The starting design was an 84-residue helical minibinder set against vacuolar protein sorting-associated protein 11 homolog from the coral Acropora digitifera, possibly a single domain of that protein.

Target sequence: MHHFKAGILYLYEKAKLYQQILHYHMEQNEYGHVIDTCKKYGNLDTSLWVQALSYFARRETDCRSQIMEVLSHIDRGNLMSPLLVLQNLAHNSTATLAVVKDYIIHRLQLEDELIASDERYIRQYREESEKMRKEIRELKTRCVDRATVRIEERQPIAGLASDR

Starting binder: SYIKRLRRRSYQEWAEILLQLAKSFGDFDADALDEFAEELAELAEEYADDDDDEDSESFADELIDLAVDFFEANGSSSFVEALR

The binder's first helix lay along a largely helical site, with Tyr2, Ile3 and Leu6 near target Ile115 to Ile122, and Ile17, Gln20, Leu21 and Phe25 covering target Pro82 to Ala90. Between them, binder Trp14 packed against target Pro82, Ile104, Arg107 and Leu108 and hydrogen-bonded to Glu111. The third helix faced target Val100 to Leu108, and the fourth reached Ala90, Leu97 and Val100. Salt bridges joined binder Arg7 to target Asp112 and binder Asp61 to target Lys101.

All structures and effects on binding here were computed, not measured. Each mutant was built from the best design so far and compared with it. Substitutions always refer to the binder.

## Positions 6 and 79

With Leu6→Trp + Phe79→Val, predicted affinity decreased. Trp6 met target Ile115 just as leucine had, finding no new partner. The smaller Val79 no longer reached target Ala90, and binder Leu83 lost its packing against target Leu97. Either substitution could have been responsible.

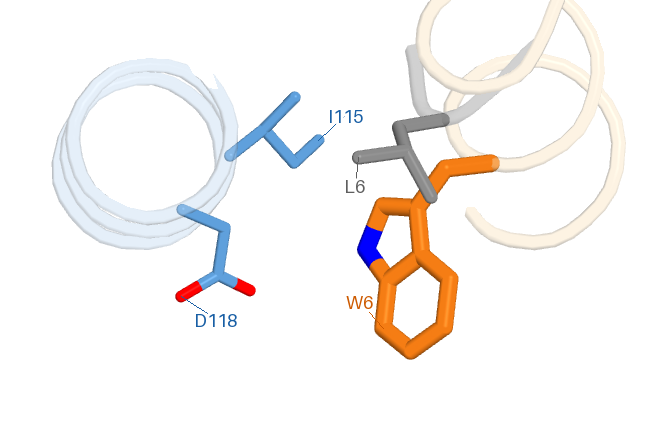
Leu6→Trp beside target Ile115 and Asp118, with the old side chain gray, the new one orange and target residues blue. Dashes in these pictures mark polar contacts in a single prediction; some don't hold up in repeat predictions, and the text doesn't count them.

## Positions 14 and 68

Trp14→Phe + Val68→Tyr lowered predicted affinity. Phenylalanine kept the same packing partners but, lacking the indole NH, gave up the hydrogen bond to target Glu111, a plausible cost. Binder Glu13 also came near that like-charged residue. Val68 had only grazed target Leu97, and Tyr68 made no lasting contact.

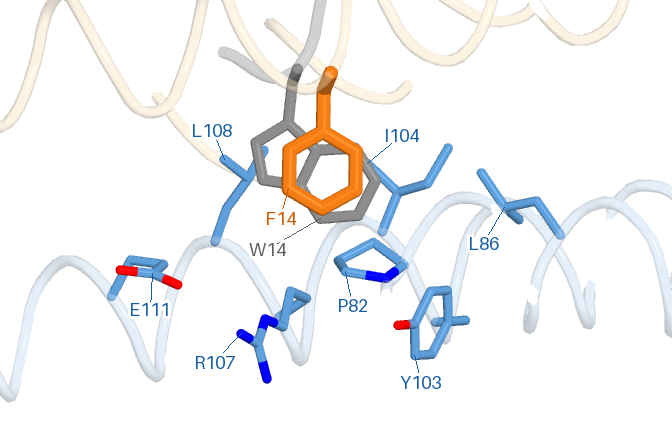
Trp14→Phe among target Pro82, Ile104, Arg107, Leu108 and Glu111.

## Positions 24 and 57

For Ser24→Arg + Glu57→Met, predicted affinity fell sharply. The binder took a different pose, in which Arg24 hydrogen-bonded to the backbone of target Asn92, whereas serine had brushed Gln87. Met57 lost glutamate's contact with target Ile105. With the whole binder shifted, neither local change could be judged separately.

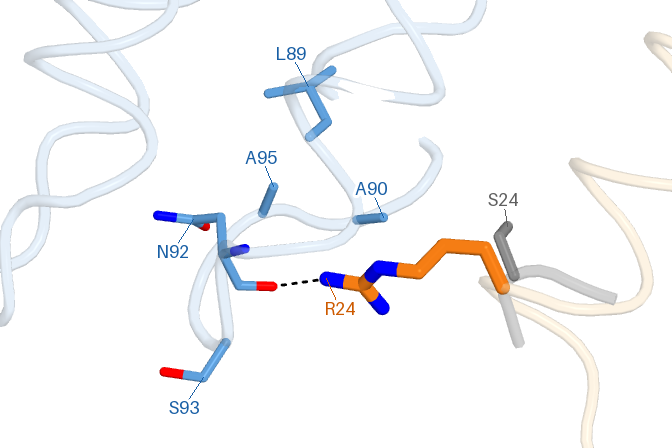
Ser24→Arg near target Ala90, Asn92 and Ser93, with the old binder laid onto the new pose.

## Positions 24, 25 and 57

Ser24→Thr + Phe25→Asn + Glu57→Tyr was predicted to be damaging. Thr24, like serine, hardly reached target Gln87. Tyr57 kept target Ile105 and added a hydrogen bond to Gln109, but the small, polar Asn25 only skimmed target Ala90 and His91. Losing an aromatic ring at 25 or a negative charge at 57 may have outweighed the new bond.

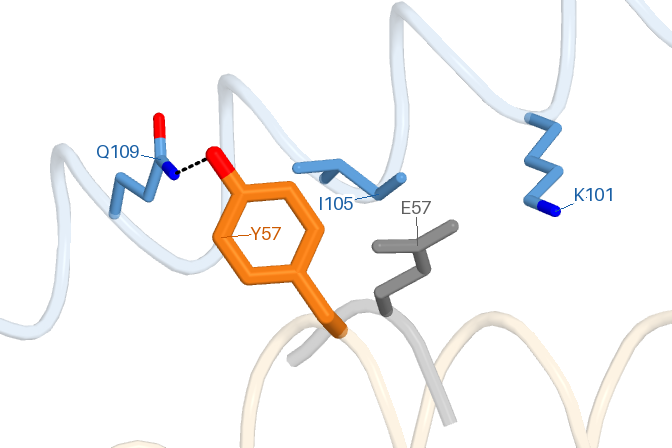
Glu57→Tyr with target Lys101, Ile105 and Gln109.

## Positions 64 and 68

Predicted affinity was much lower with Ile64→Arg + Val68→Leu. Ile64 had nestled against target Val100, Lys101 and Ile104; arginine retained only Lys101, and Leu68 made no stable contact. The likely problem was a charge placed on a largely hydrophobic patch.

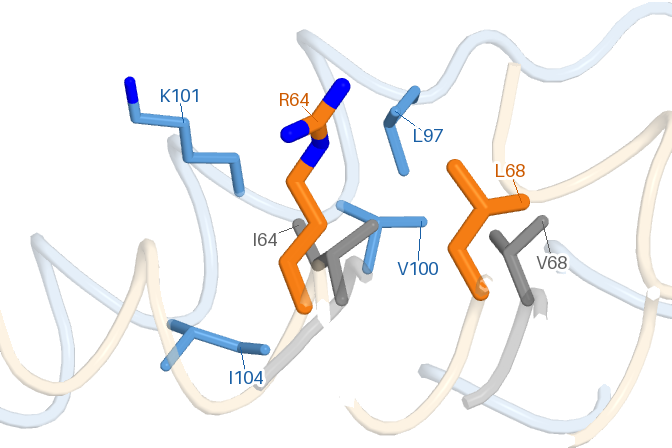
Ile64→Arg + Val68→Leu facing target Leu97, Val100, Lys101 and Ile104.

## Positions 7 and 59

Arg7→Ile + Phe59→Leu caused a large decrease in predicted affinity. No reliable binding arrangement emerged, so new contacts could not be read. Isoleucine could not replace arginine's salt bridge to target Asp112, and leucine offered less surface than the ring that had rested on target Leu108.

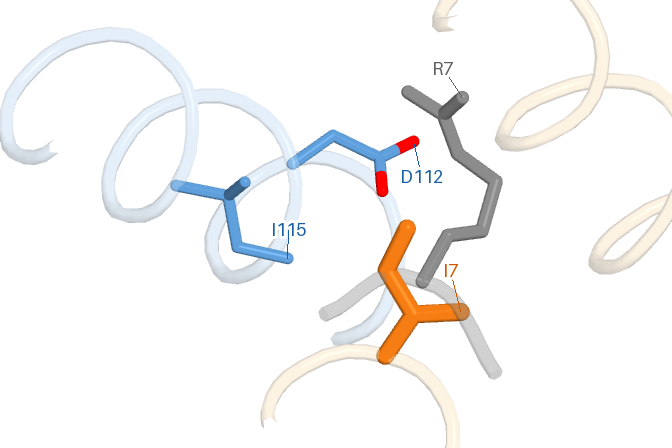
Arg7→Ile near target Asp112 and Ile115.

## Positions 17 and 59

Ile17→Leu + Phe59→Leu gave lower predicted affinity. Leu17 still met target Pro82 and Leu83, Leu59 still met Leu108, and binder Ser56 gained target Gln109, so the contacts did not explain the decline. Because Leu59 allowed a defined pose here, the previous mutant's larger loss probably involved Arg7→Ile.

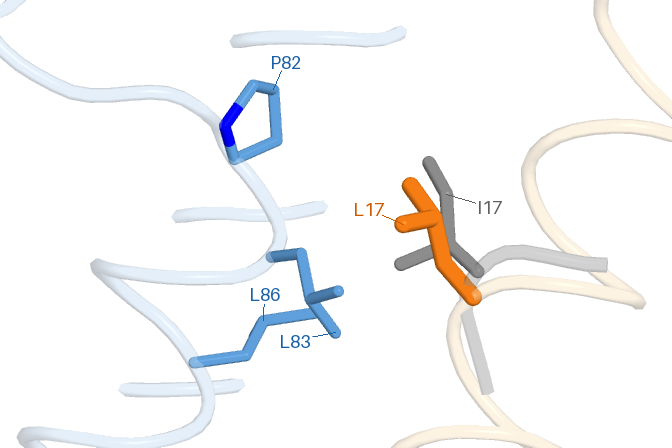
Ile17→Leu against target Pro82, Leu83 and Leu86.

## Positions 6, 20 and 24

Under Leu6→Val + Gln20→Met + Ser24→Arg, predicted affinity fell. Val6 and Met20 preserved contacts with target Ile115 and Leu83, respectively, and Arg24 hydrogen-bonded to Gln87. Elsewhere, binder Ile64 lost target Lys101. No single cause stood out, but an added hydrogen bond had again come without an overall gain.

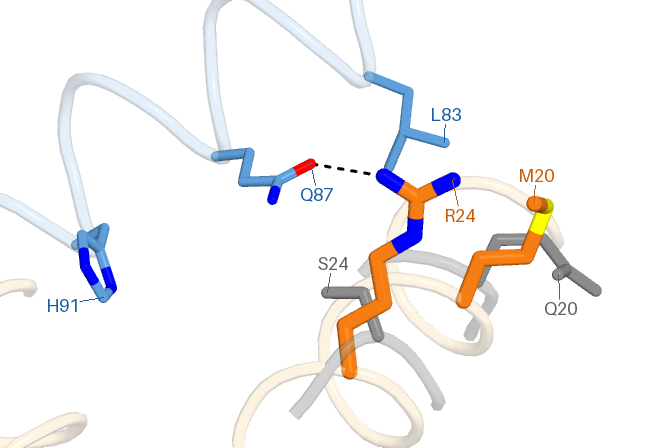
Ser24→Arg + Gln20→Met beside target Leu83, Gln87 and His91.

## Positions 56, 72 and 84

With Ser56→Tyr + Glu72→Arg + Arg84→Gln, predicted affinity increased. Ser56 had touched only target Leu108. Tyrosine spread across Leu108, Gln109 and Asp112 and hydrogen-bonded to Asp112, its ring and hydroxyl suiting this boundary between hydrophobic and polar surface. Binder Leu63 also gained target Ile104. Position 72 stayed off the interface, and Gln84 shed arginine's faint contacts with target Thr96 and Leu97. Tyr56 was the likeliest contributor, though it was not tested alone. All three substitutions were carried forward.

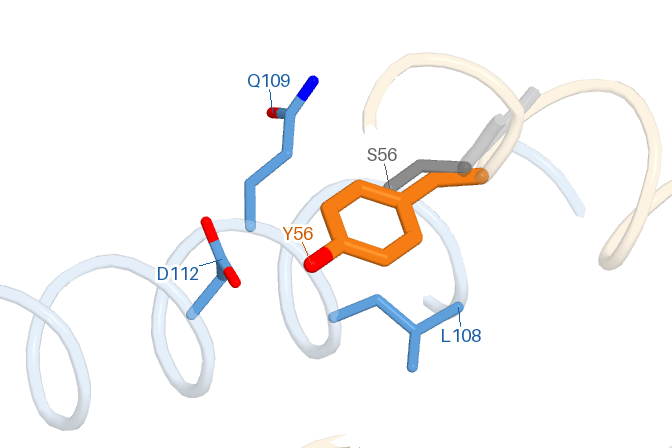
Ser56→Tyr against target Leu108, Gln109 and Asp112.

## Positions 50 and 64

Asp50→Ala + Ile64→Glu was predicted to be severely damaging. Loop position 50 had no steady target contact in either form. In the best design so far, Ile64 packed against target Leu97, Val100, Lys101 and Ile104; glutamate kept only Leu97. Binder Tyr11 picked up target Leu108, while Leu63 lost target Ile104. A negative charge appeared to suit this patch no better than a positive one.

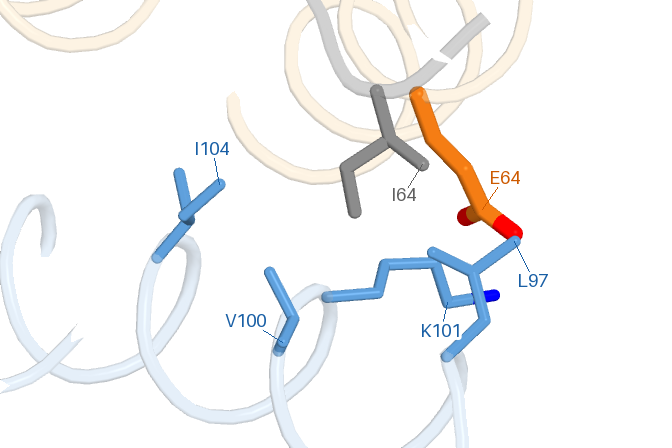
Ile64→Glu opposite target Leu97, Val100, Lys101 and Ile104.

## Positions 59 and 63

Predicted affinity dropped steeply for Phe59→Gln + Leu63→Glu, and the binder could not be placed with confidence. The original side chains had covered target Leu108 and Ile104, respectively. Polar replacements would be costly to bury against those hydrocarbon side chains and might also have destabilized the binder's own fold.

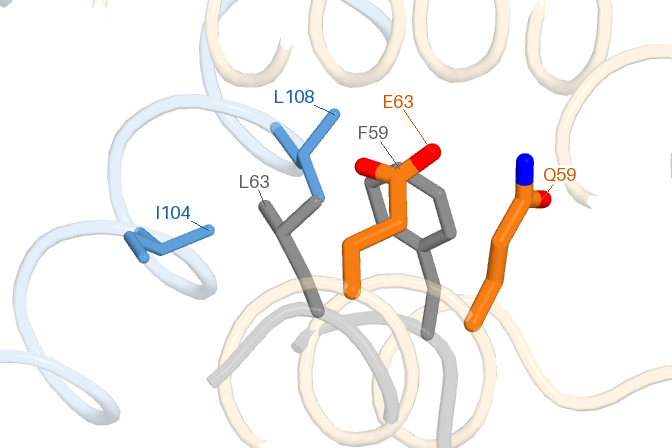
Phe59→Gln + Leu63→Glu near target Ile104 and Leu108, with the mutant laid onto the earlier design's pose.

## Positions 64, 71 and 80

Ile64→Glu + Phe71→Ser + Val80→Ala left predicted affinity far lower. Glu64 touched target Leu97 and Lys101 and hydrogen-bonded to the Lys101 backbone, but again lost Val100 and Ile104. Binder Phe79 also left target Ala90. Positions 71 and 80 had no persistent target contacts, though shrinking them may have loosened the binder's core. The repeated loss with Glu64 strengthened the case for a hydrophobic residue there.

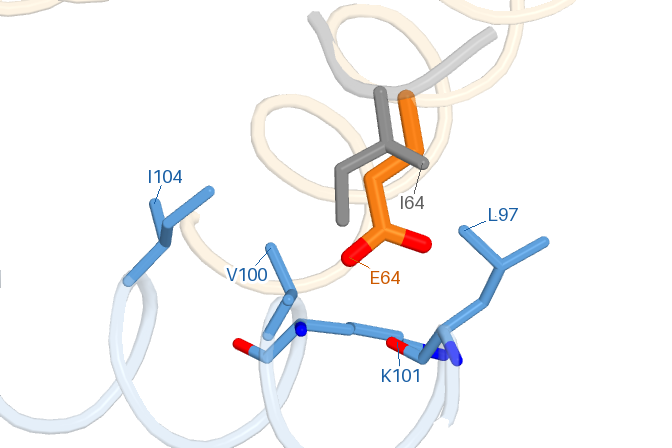
Ile64→Glu in this mutant, with target Leu97, Val100, Lys101 and Ile104.

## Positions 54 and 78

Glu54→Pro + Ser78→Thr was predicted to be tolerated, with essentially no change. Pro54 came lightly against target Asp112, where glutamate had made no steady contact, and Thr78 lost serine's marginal touch on target Ala90. Both positions seemed peripheral, and neither substitution was kept.

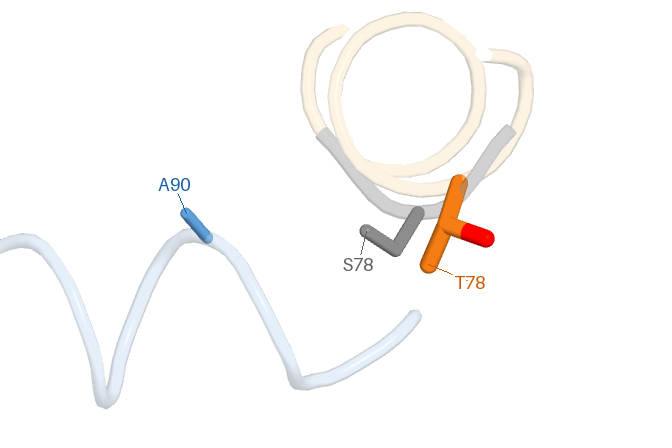
Ser78→Thr near target Ala90.

## Positions 25, 68 and 79

With Phe25→Tyr + Val68→Trp + Phe79→Met, predicted affinity stayed about level. Tyr25 only brushed target Ala90 and Met79 lost it, while Trp68 turned valine's slight contact with target Leu97 into real packing. Binder Leu63 lost target Ile104. Gains and losses may have cancelled, or close coverage of Ala90 may not have been essential. These substitutions were also set aside.

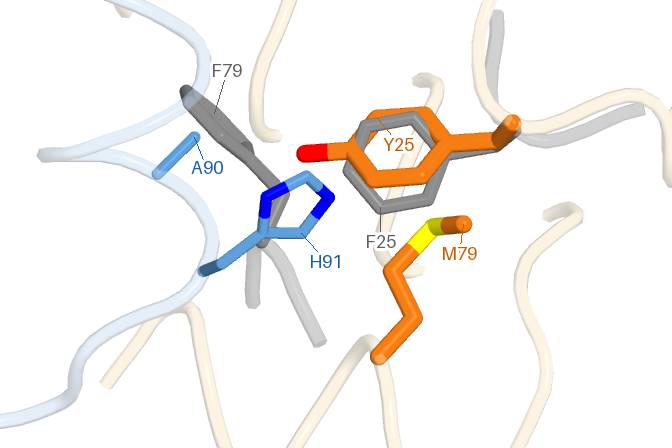
Phe25→Tyr + Phe79→Met around target Ala90 and His91.

## Positions 7, 57 and 63

Arg7→Lys + Glu57→Met + Leu63→Phe sharply decreased predicted affinity. Lys7 preserved the salt bridge to target Asp112. Glu57, however, had formed one with target Lys101 in the best design so far, and methionine lost it while scarcely reaching Ile105. Phe63 hardly met target Ile104, and binder Ala60 and Asp61 lost packing against target Ile104 and Lys101, respectively. Together, this suggested a poorly seated third helix.

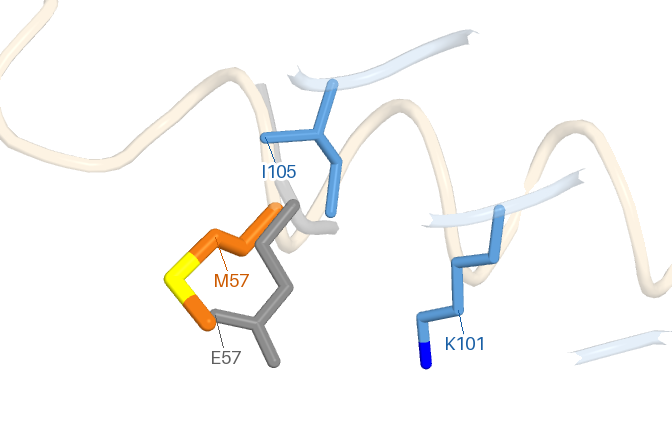
Glu57→Met beside target Lys101 and Ile105.

## Positions 10 and 67

For Ser10→Met + Ala67→Met, predicted affinity rose. Met10 exchanged serine's hydrogen bond to target Glu111 for packing against Leu108, Glu111 and Ile115. Its long, flexible side chain plausibly filled hydrophobic space that serine could not reach. Position 67 still made no steady target contact, although an indirect contribution remained possible. Binder Ser24 gained a hydrogen bond to target His91, while binder Trp14, Leu63 and Ile64 lost target Tyr103, Ile104 and Val100, respectively. Both substitutions were kept.

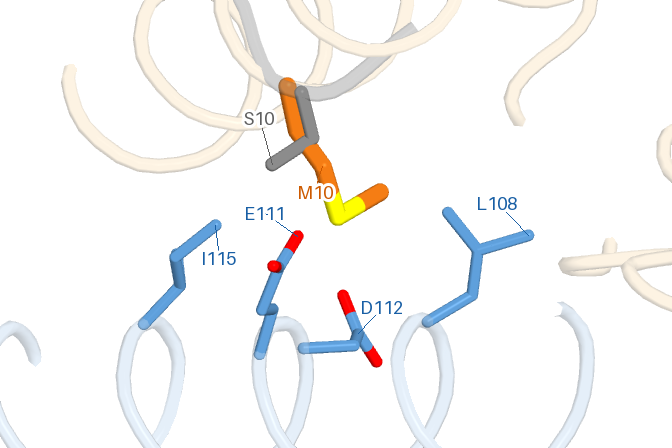
Ser10→Met among target Leu108, Glu111, Asp112 and Ile115.

## What the predictions favored

The best design overall carried Ser10→Met + Ser56→Tyr + Ala67→Met + Glu72→Arg + Arg84→Gln. Its predicted affinity was far higher than that of the starting design, and its interface was modelled with confidence.

Final binder: SYIKRLRRRMYQEWAEILLQLAKSFGDFDADALDEFAEELAELAEEYADDDDDEDYESFADELIDLMVDFFRANGSSSFVEALQ

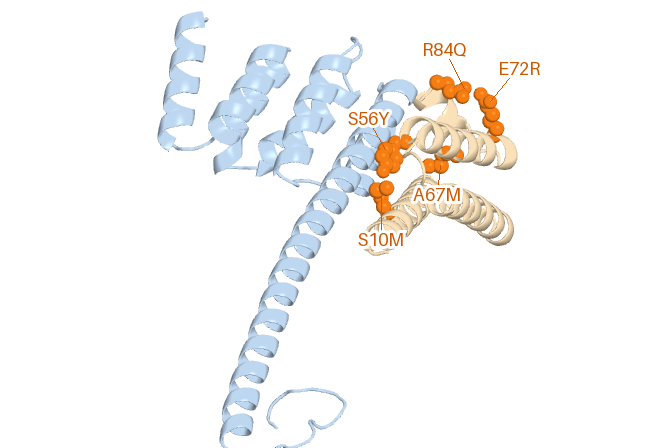
The final complex, with the target pale blue, the binder pale orange and side chains that differ from the start as orange spheres.

The predictions favored broad hydrophobic coverage of target Leu97, Ile104, Leu108 and Ile115. On the binder, that meant isoleucine at 64, phenylalanine at 59, leucine at 63 and methionine at 10. Tryptophan at 14 and tyrosine at 56 paired packing with hydrogen bonds to target Glu111 and Asp112. Complementary charges flanked this core, with binder Arg7 facing target Asp112, and binder Glu57 and Asp61 facing target Lys101.

Because substitutions came in groups, these individual preferences remained inferences. The predictions argued against charges at 64, polar residues at 59 and 63, removing the charges at 7 or 57, and giving up hydrophobic packing for an isolated hydrogen bond.